# Antibody variants against a Lentzea pentapeptide repeat-containing protein

Target, possibly one domain of the protein: MTLRGTRFSGRADFTGTRFGSDLDCSGVRFGGRAVFRRAWFAGAASFAGTWFRGREDFVEAAFGGESSFENTRFENTRFGHRVHAG

Starting antibody Fv, numbered sequentially along each chain: VH: QVQLVQSGGGVVQPRRSLRLSCAASGFTESTPQMHWVRQAPGKGLEWVAVIFLRRGRTYYADSVKGRFTVSRDNSKNTLYLQMNSLRAEDTSVYYCARVEDPFEPPEFLGFGLDTWGQGTLVTVSS VL: QPVLTQPPSASGSPGQRVTISCSGSSSYYGYTAMNWYQQLPGTAPKLLIYSNSNRPSGVPDRFSGSKSGTSASLAISGLQSEDEAVYYCAAKDIFRSNDLVFGGGTKLTVL

This is the structural model for those sequences.
Amino acid sequence: MTLRGTRFSGRADFTGTRFGSDLDCSGVRFGGRAVFRRAWFAGAASFAGTWFRGREDFVEAAFGGESSFENTRFENTRFGHRVHAG
Amino acid sequence: QVQLVQSGGGVVQPRRSLRLSCAASGFTESTPQMHWVRQAPGKGLEWVAVIFLRRGRTYYADSVKGRFTVSRDNSKNTLYLQMNSLRAEDTSVYYCARVEDPFEPPEFLGFGLDTWGQGTLVTVSS
Amino acid sequence: QPVLTQPPSASGSPGQRVTISCSGSSSYYGYTAMNWYQQLPGTAPKLLIYSNSNRPSGVPDRFSGSKSGTSASLAISGLQSEDEAVYYCAAKDIFRSNDLVFGGGTKLTVL
Repeated sequence: MTLRGTRFSGRADFTGTRFGSDLDCSGVRFGGRAVFRRAWFAGAASFAGTWFRGREDFVEAAFGGESSFENTRFENTRFGHRVHAG
Repeated sequence: QVQLVQSGGGVVQPRRSLRLSCAASGFTESTPQMHWVRQAPGKGLEWVAVIFLRRGRTYYADSVKGRFTVSRDNSKNTLYLQMNSLRAEDTSVYYCARVEDPFEPPEFLGFGLDTWGQGTLVTVSS
Repeated sequence: QPVLTQPPSASGSPGQRVTISCSGSSSYYGYTAMNWYQQLPGTAPKLLIYSNSNRPSGVPDRFSGSKSGTSASLAISGLQSEDEAVYYCAAKDIFRSNDLVFGGGTKLTVL
């Protein structure tokens, strides 16, 4: 599943969503809240270069595959100053 | 049902190489990831490396990056840890471990390490 | 790098309830799920609790887990002598993409 470069103007709610394959959210712009609470990522999950303008939520998300937050931008985040790519 | 049987440990001198093996008795294509975890004598657990089996991508702890390489041989259901440029601080029991198969919900068990090998001691001393 | 902090030791008498804490460092405000491992003397670790509060098949229900914010807790009720082990919390660091992070371990002594 690829959403690369997509813009979400409002709330995006993926609470409890099961992503059975790879998820490409690279370069996505989330204008509202982006909620991945209890989401299950069975494959790779990329948020590289993603712009979270609204508050993000990854509480209790499960990452079964590789994940990336390289160069991800957080403007209104609970994560504050600890967000960095490895 | 899945068992991980390890081999290849021993005593080596600094700056030498050693290859550890981890053979799976029930290794399937749907196994999403395998890890190496080490434990120095009298110390806690330290993550070393992961291989994501579907794409073959590998990631390493900073302490071993550039010196250790994970590889696999699907024909033998075997995972390898190649350890080069060994140092005294690499002395540890090395475990291989499997993430549970997340094939279908609700089988997602939090992606914990549900199966561990028996451990292989590597001693690096002059 | 994120750190999971556990007390180095804990103790209790048979039949009692013991809790073992695990707290994230100030930079660990985003870990999503906590797993717990039991390591009996001379053996490999064993998955005890996954996804904060769930038990794999074969783990007695006297073991329970919880998580609130960046803090997690393992509780052992009806303490037995065979529960004497080292207990590790662990979480995946989603921001470093793929590192597992282990707490320092808590050695439980049954008095």

All structures and binding outcomes here are computed predictions, not assay results.

## Variant 1

Q: What do light-chain Ser26Ala, Tyr28Glu and Arg96Gln do to the starting design, our template?

A: Predicted affinity is about the same, so the template stays. In CDR-L1, Ser26 and Tyr28 only graze target Arg82; Ala26 loses that touch, while Glu28 forms a salt bridge with it. In CDR-L3, Gln96 also rests against Arg82, whereas Arg96 brushed target His84 and Gly86. Light-chain Tyr31 gains a hydrogen bond to target Glu56, but light-chain Ile94 leaves target Phe69, perhaps offsetting the gains.

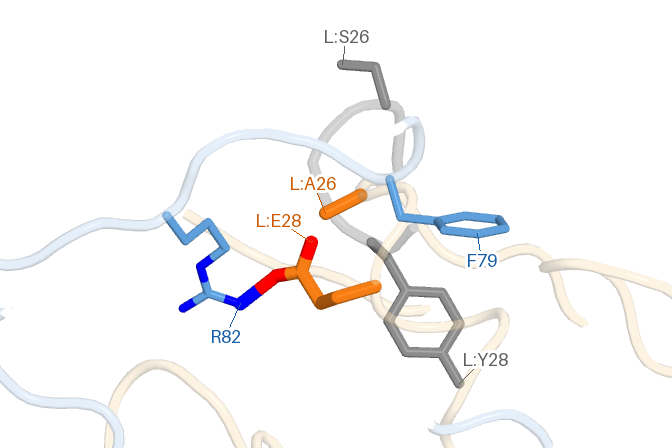
Light-chain Tyr28Glu and Ser26Ala near target Phe79 and Arg82, with the old binder overlaid on the new pose, old side chains gray, new ones orange and target residues blue. Here and below, any dashes link polar atoms that lie close in one sampled model; only those that persist from model to model count as bonds in the text.

## Variant 2

Q: How does the template respond to light-chain Tyr29Phe and Asn98Ser?

A: The modelled interface deteriorates, and no reliable pose emerges. In the template, Asn98 of CDR-L3 lies against target Glu66 and hydrogen-bonds to the backbone of target Ser67. A shorter serine may not reach. Tyr29 has no stable target contact, but its swap could still contribute.

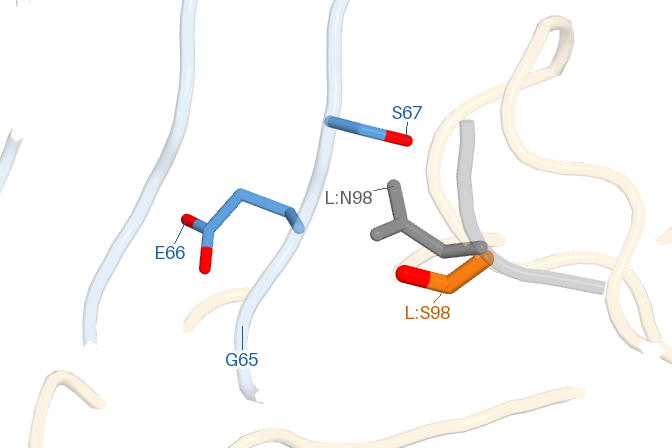
Light-chain Asn98Ser beside target Gly65, Glu66 and Ser67.

## Variant 3

Q: What follows from heavy-chain Phe52Asn with light-chain Thr32Met and Lys92Ile?

A: Predicted affinity is far lower, and the binder's placement is uncertain. Phe52 in CDR-H2 covers target Gly65 and Glu66, while Lys92 in CDR-L3 hydrogen-bonds to the backbone of target Phe63 and Gly65. Asparagine offers less covering surface, and isoleucine's side chain cannot donate hydrogen bonds, so either loss could matter. Thr32 only skims target Phe58.

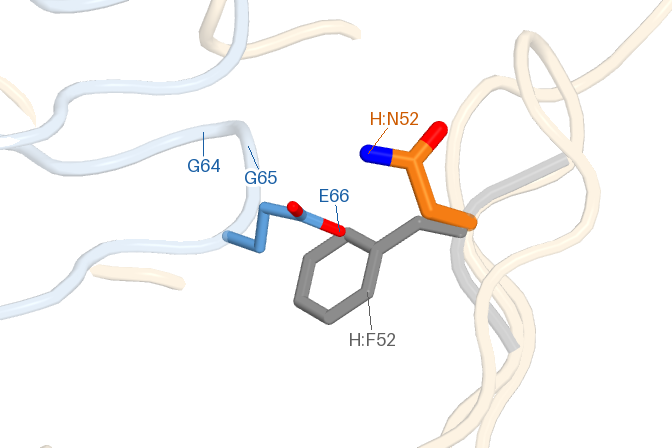
Heavy-chain Phe52Asn near target Gly64, Gly65 and Glu66, with the variant overlaid on the template's pose.

## Variant 4

Q: How do heavy-chain Phe52Val and Arg57Thr fare alongside light-chain Tyr28Lys?

A: They are predicted to diminish binding greatly, leaving no trustworthy pose. Phe52 and Arg57 both lean on target Glu66, the arginine forming a salt bridge. Short valine and threonine probably leave this patch uncovered. Lys28 might also repel nearby target Arg82.

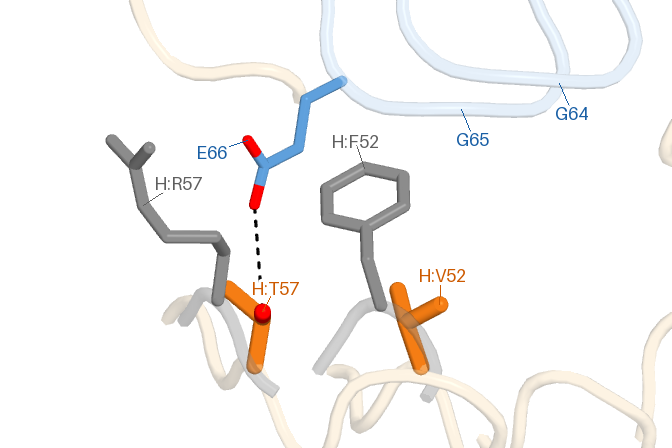
Heavy-chain Phe52Val and Arg57Thr by target Gly64, Gly65 and Glu66.

## Variant 5

Q: What happens with heavy-chain Gln33Glu and light-chain Tyr29Ile?

A: Predicted affinity is lower, without a dependable pose. Gln33 in CDR-H1 hydrogen-bonds to the backbone of target Gly64. Glutamate has a similar shape but lacks the amide donor, which may break this bond. However, both variants replacing Tyr29 have now lost ground, so an indirect role for that tyrosine remains possible.

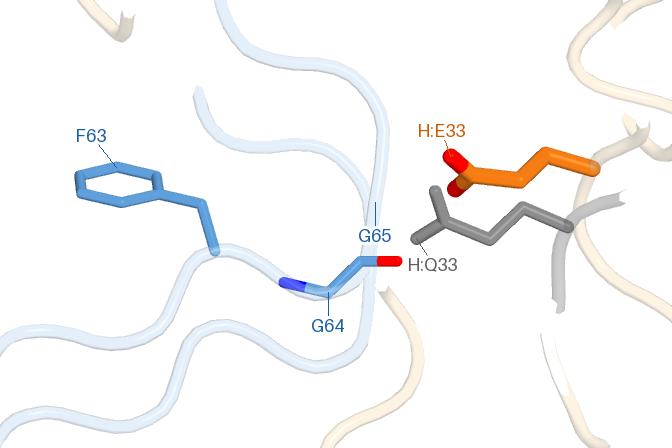
Heavy-chain Gln33Glu next to target Phe63, Gly64 and Gly65.

## Variant 6

Q: What is the effect of heavy-chain Phe111Leu with light-chain Arg96Gln and Asn98His?

A: The modelled interface is about as good as before, and the template is retained. Phe111 in CDR-H3 contacts target Ala62 and Gly64; leucine meets Trp40, Ala62 and Phe63 instead. His98 preserves asparagine's contacts with target Glu66 and Ser67, suggesting that another compact hydrogen-bonding side chain can serve. Gln96 remains peripheral. Heavy-chain Pro32 and Gln33 gain contacts around target Gly64, while light-chain Lys92 loses its bond to target Gly65.

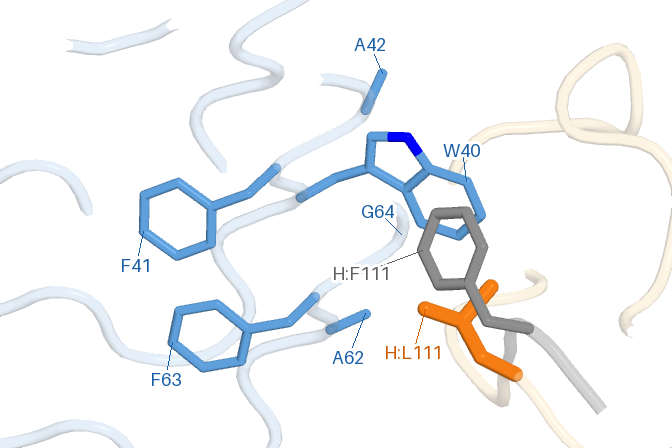
Heavy-chain Phe111Leu among target Trp40, Ala62, Phe63 and Gly64.

## Variant 7

Q: Where do heavy-chain Arg54Tyr and light-chain Ser27Gln leave the design?

A: Predicted affinity is much lower, and the pose is unresolved. Arg54 in CDR-H2 merely brushes target Gly43, and Ser27 target Arg82, so these contacts do not explain the drop. One possibility is that arginine's charge suits the nearby acidic target residues Asp22 and Glu66.

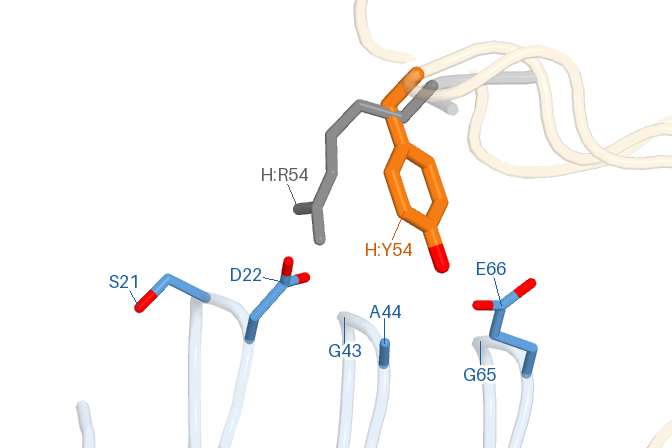
Heavy-chain Arg54Tyr near target Asp22, Gly43 and Glu66.

## Variant 8

Q: What comes of heavy-chain Arg54Asp with light-chain Asn52Asp and Phe95Asn?

A: The modelled interface deteriorates sharply, with no credible placement. Each swap is a plausible cause. Phe95 in CDR-L3 sits against hydrophobic target Phe69, Phe79 and Val83, a poor setting for asparagine. Asn52 in CDR-L2 hydrogen-bonds to target Glu60, which aspartate could repel. Asp54 likewise brings negative charge toward an acidic patch.

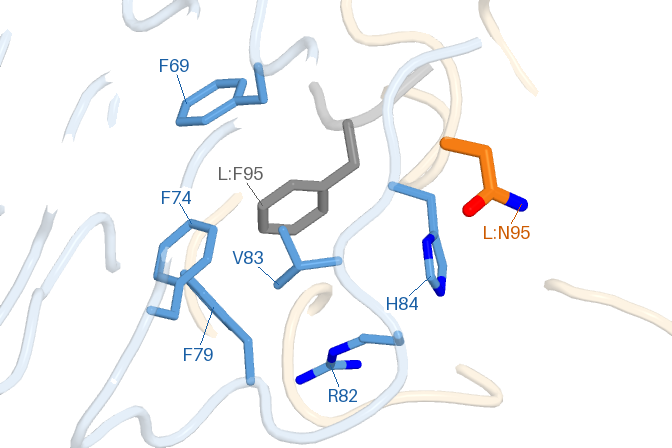
Light-chain Phe95Asn near target Phe69, Phe79 and Val83, with the variant overlaid on the template's pose.

## Variant 9

Q: What do light-chain Ile94Trp and Asn98Tyr do together?

A: The pair is predicted to diminish binding, and the pose becomes unreliable. Ile94 nestles against target Phe63 and Phe69, and its own backbone hydrogen-bonds to target Ser67, which Asn98 also engages. Larger rings may crowd this part of CDR-L3 and disturb those bonds.

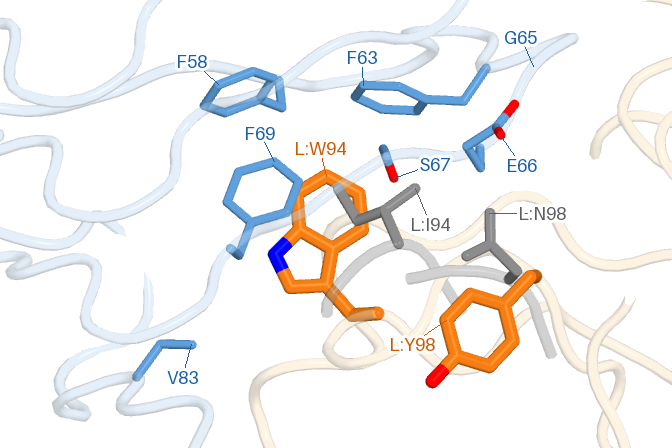
Light-chain Ile94Trp and Asn98Tyr around target Phe63, Glu66, Ser67 and Phe69.

## Variant 10

Q: How does the design fare with light-chain Asn52Arg, Lys92Ser and Asn98Ser?

A: Predicted affinity is far lower, with no well-defined pose. The serines are probably too short to reproduce the bonds from Lys92 and Asn98 to the backbone of target Phe63, Gly65 and Ser67. Arg52 could in principle pair with target Glu60, but its own effect cannot be separated.

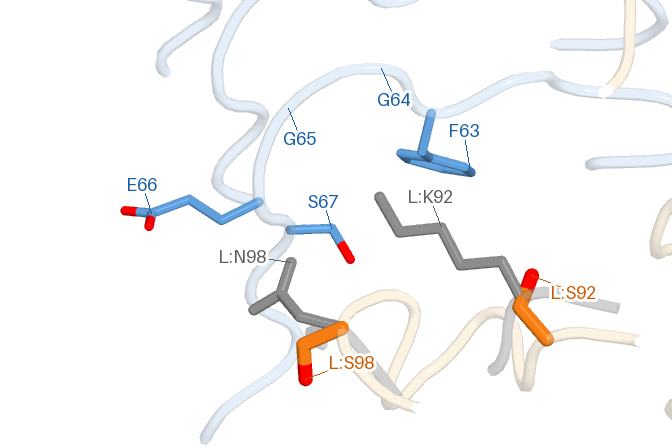
Light-chain Lys92Ser and Asn98Ser along target Phe63 to Ser67.

## Variant 11

Q: What results from heavy-chain Gln33Asn and Glu107Leu with light-chain Lys92Arg?

A: The modelled interface improves, and this variant becomes the template. Asn33 keeps the bond to target Gly64, and Arg92 those to target Phe63 and Gly65, consistent with both positions needing donors. Neither Glu107 nor Leu107 holds a target contact. Heavy-chain Phe103 and Phe111 gain contacts with target Gly43 and Trp40, respectively, and light-chain Ser27 with target Phe79. These may outweigh losses that include the salt bridge from heavy-chain Arg57 to target Glu66. No single swap can be credited.

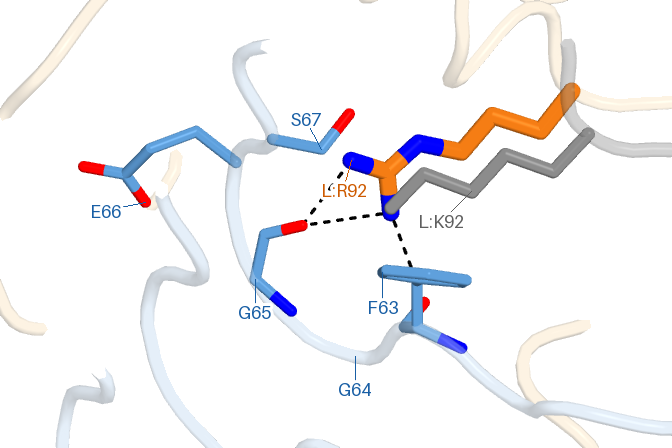
Light-chain Lys92Arg beside target Phe63, Gly64 and Gly65.

## Variant 12

Q: What do heavy-chain Leu109Tyr and Phe111Met do with light-chain Tyr28Trp?

A: They are predicted to boost binding, and all are carried into a new template. Tyr28 had no lasting contact, whereas Trp28 lies against target Phe74, Phe79 and Val83. Its broad ring suits this hydrophobic patch and is a likely, though not isolated, contributor. Met111 retains only target Phe63 from phenylalanine's wider footprint. Tyr109, like the leucine before it, does not consistently reach the target here.

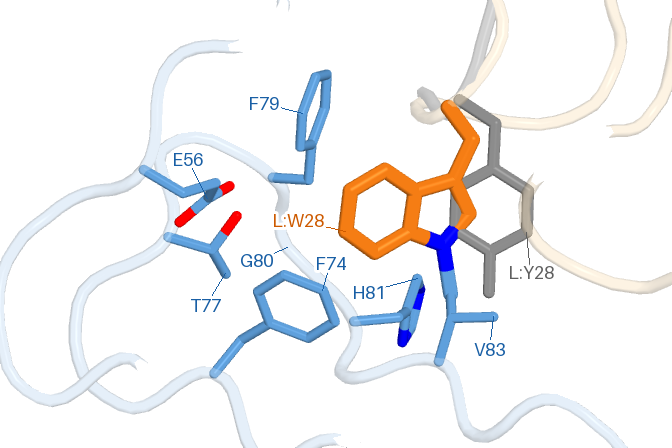
Light-chain Tyr28Trp with target Phe74, Phe79 and Val83.

## Variant 13

Q: How do heavy-chain Asp101Tyr and light-chain Asp93Glu affect the template?

A: Predicted affinity is much higher, and the template takes both swaps. Asp101 in CDR-H3 made no stable contact; Tyr101 hydrogen-bonds to the backbone of target Ala42 and rests on target Gly64. Glycine leaves room for a ring to approach, making tyrosine the likelier contributor, since position 93 stays out of steady contact. Heavy-chain Arg54 also settles against target Gly43.

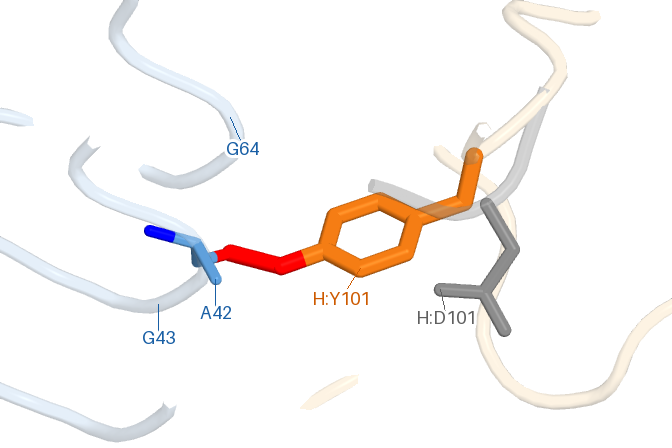
Heavy-chain Asp101Tyr by target Ala42, Gly43 and Gly64.

## Variant 14

Q: What happens with heavy-chain Tyr59Trp and Tyr109Val?

A: The modelled interface deteriorates, so the template stands. In this template, Tyr109 of CDR-H3 spreads across target Glu60, Ala61 and Ala62, while the smaller valine only grazes Glu60 and Ala62. Trp59 keeps tyrosine's contact with target Glu66, which points to position 109 as the likelier cause.

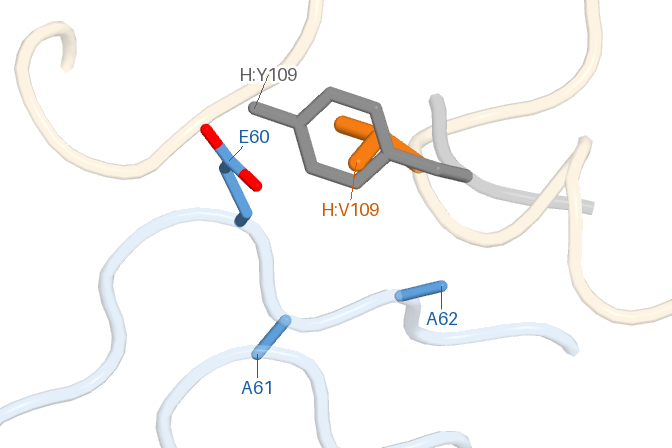
Heavy-chain Tyr109Val near target Glu60, Ala61 and Ala62.

## Variant 15

Q: What is the effect of heavy-chain Arg54Asp and Tyr109Arg?

A: Predicted affinity is lower, and neither swap is kept. Arg54 now forms a salt bridge with target Asp22; aspartate instead puts like charge near target Asp22 and Glu66. Arg109 loses tyrosine's contacts, and heavy-chain Arg55 leaves target Ala44. New links from heavy-chain Tyr59 to target Glu66 and heavy-chain Glu104 to target Arg18 apparently do not compensate.

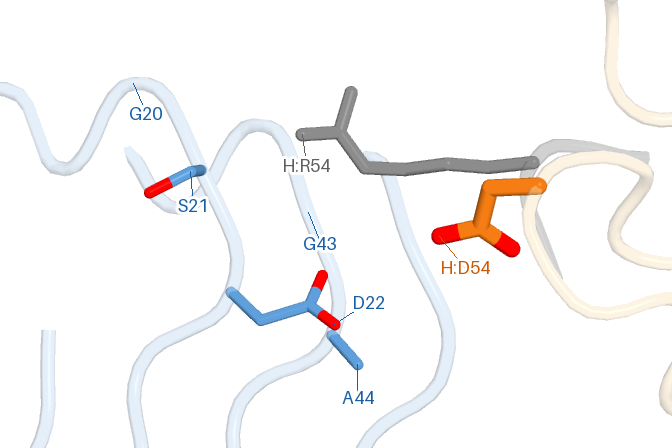
Heavy-chain Arg54Asp near target Asp22, Gly43 and Ala44.

## The final design

Variant 13 is the best overall, with a confidently modelled interface and much higher predicted affinity than the start. It carries heavy-chain Gln33Asn, Asp101Tyr, Glu107Leu, Leu109Tyr and Phe111Met, plus light-chain Tyr28Trp, Lys92Arg and Asp93Glu.

Final sequence: VH: QVQLVQSGGGVVQPRRSLRLSCAASGFTESTPNMHWVRQAPGKGLEWVAVIFLRRGRTYYADSVKGRFTVSRDNSKNTLYLQMNSLRAEDTSVYYCARVEYPFEPPLFYGMGLDTWGQGTLVTVSS VL: QPVLTQPPSASGSPGQRVTISCSGSSSWYGYTAMNWYQQLPGTAPKLLIYSNSNRPSGVPDRFSGSKSGTSASLAISGLQSEDEAVYYCAAREIFRSNDLVFGGGTKLTVL

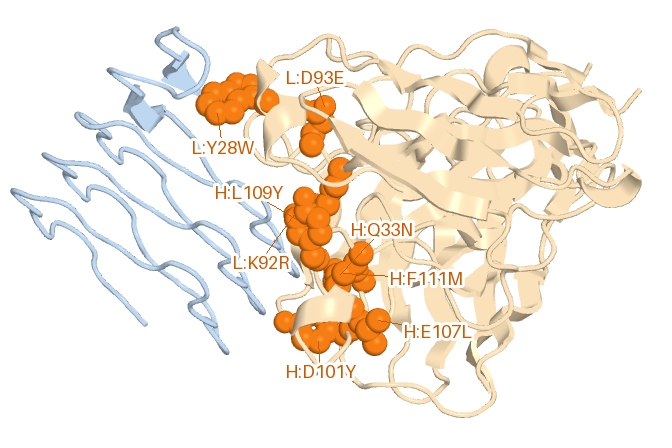
The final complex, with the target pale blue, the binder pale orange and side chains that differ from the start as orange spheres.

## What this target wants

Although swaps were never tested singly, the predictions favor hydrogen-bond donors along the target backbone from Phe63 to Ser67: heavy-chain Asn33, light-chain Arg92 and light-chain Asn98, where histidine also appears tolerated.

They favor aromatic cover from heavy-chain Phe52 on target Gly65 and Glu66, Tyr101 on target Gly64 and Tyr109 on target Glu60 to Ala62. The target's exposed phenylalanines suit hydrophobic light-chain Trp28, Ile94 and Phe95, joined in the final model by Tyr31. Acidic target Asp22 and Glu66 suit heavy-chain Arg54 and Arg55.

The predictions argue against acidic residues at heavy-chain 33 and 54, smaller side chains at heavy-chain 52 and 109, arginine at heavy-chain 109, loss of the long donor at light-chain 92, a polar residue at light-chain 95, and bulkier rings at light-chain 94 and 98 together.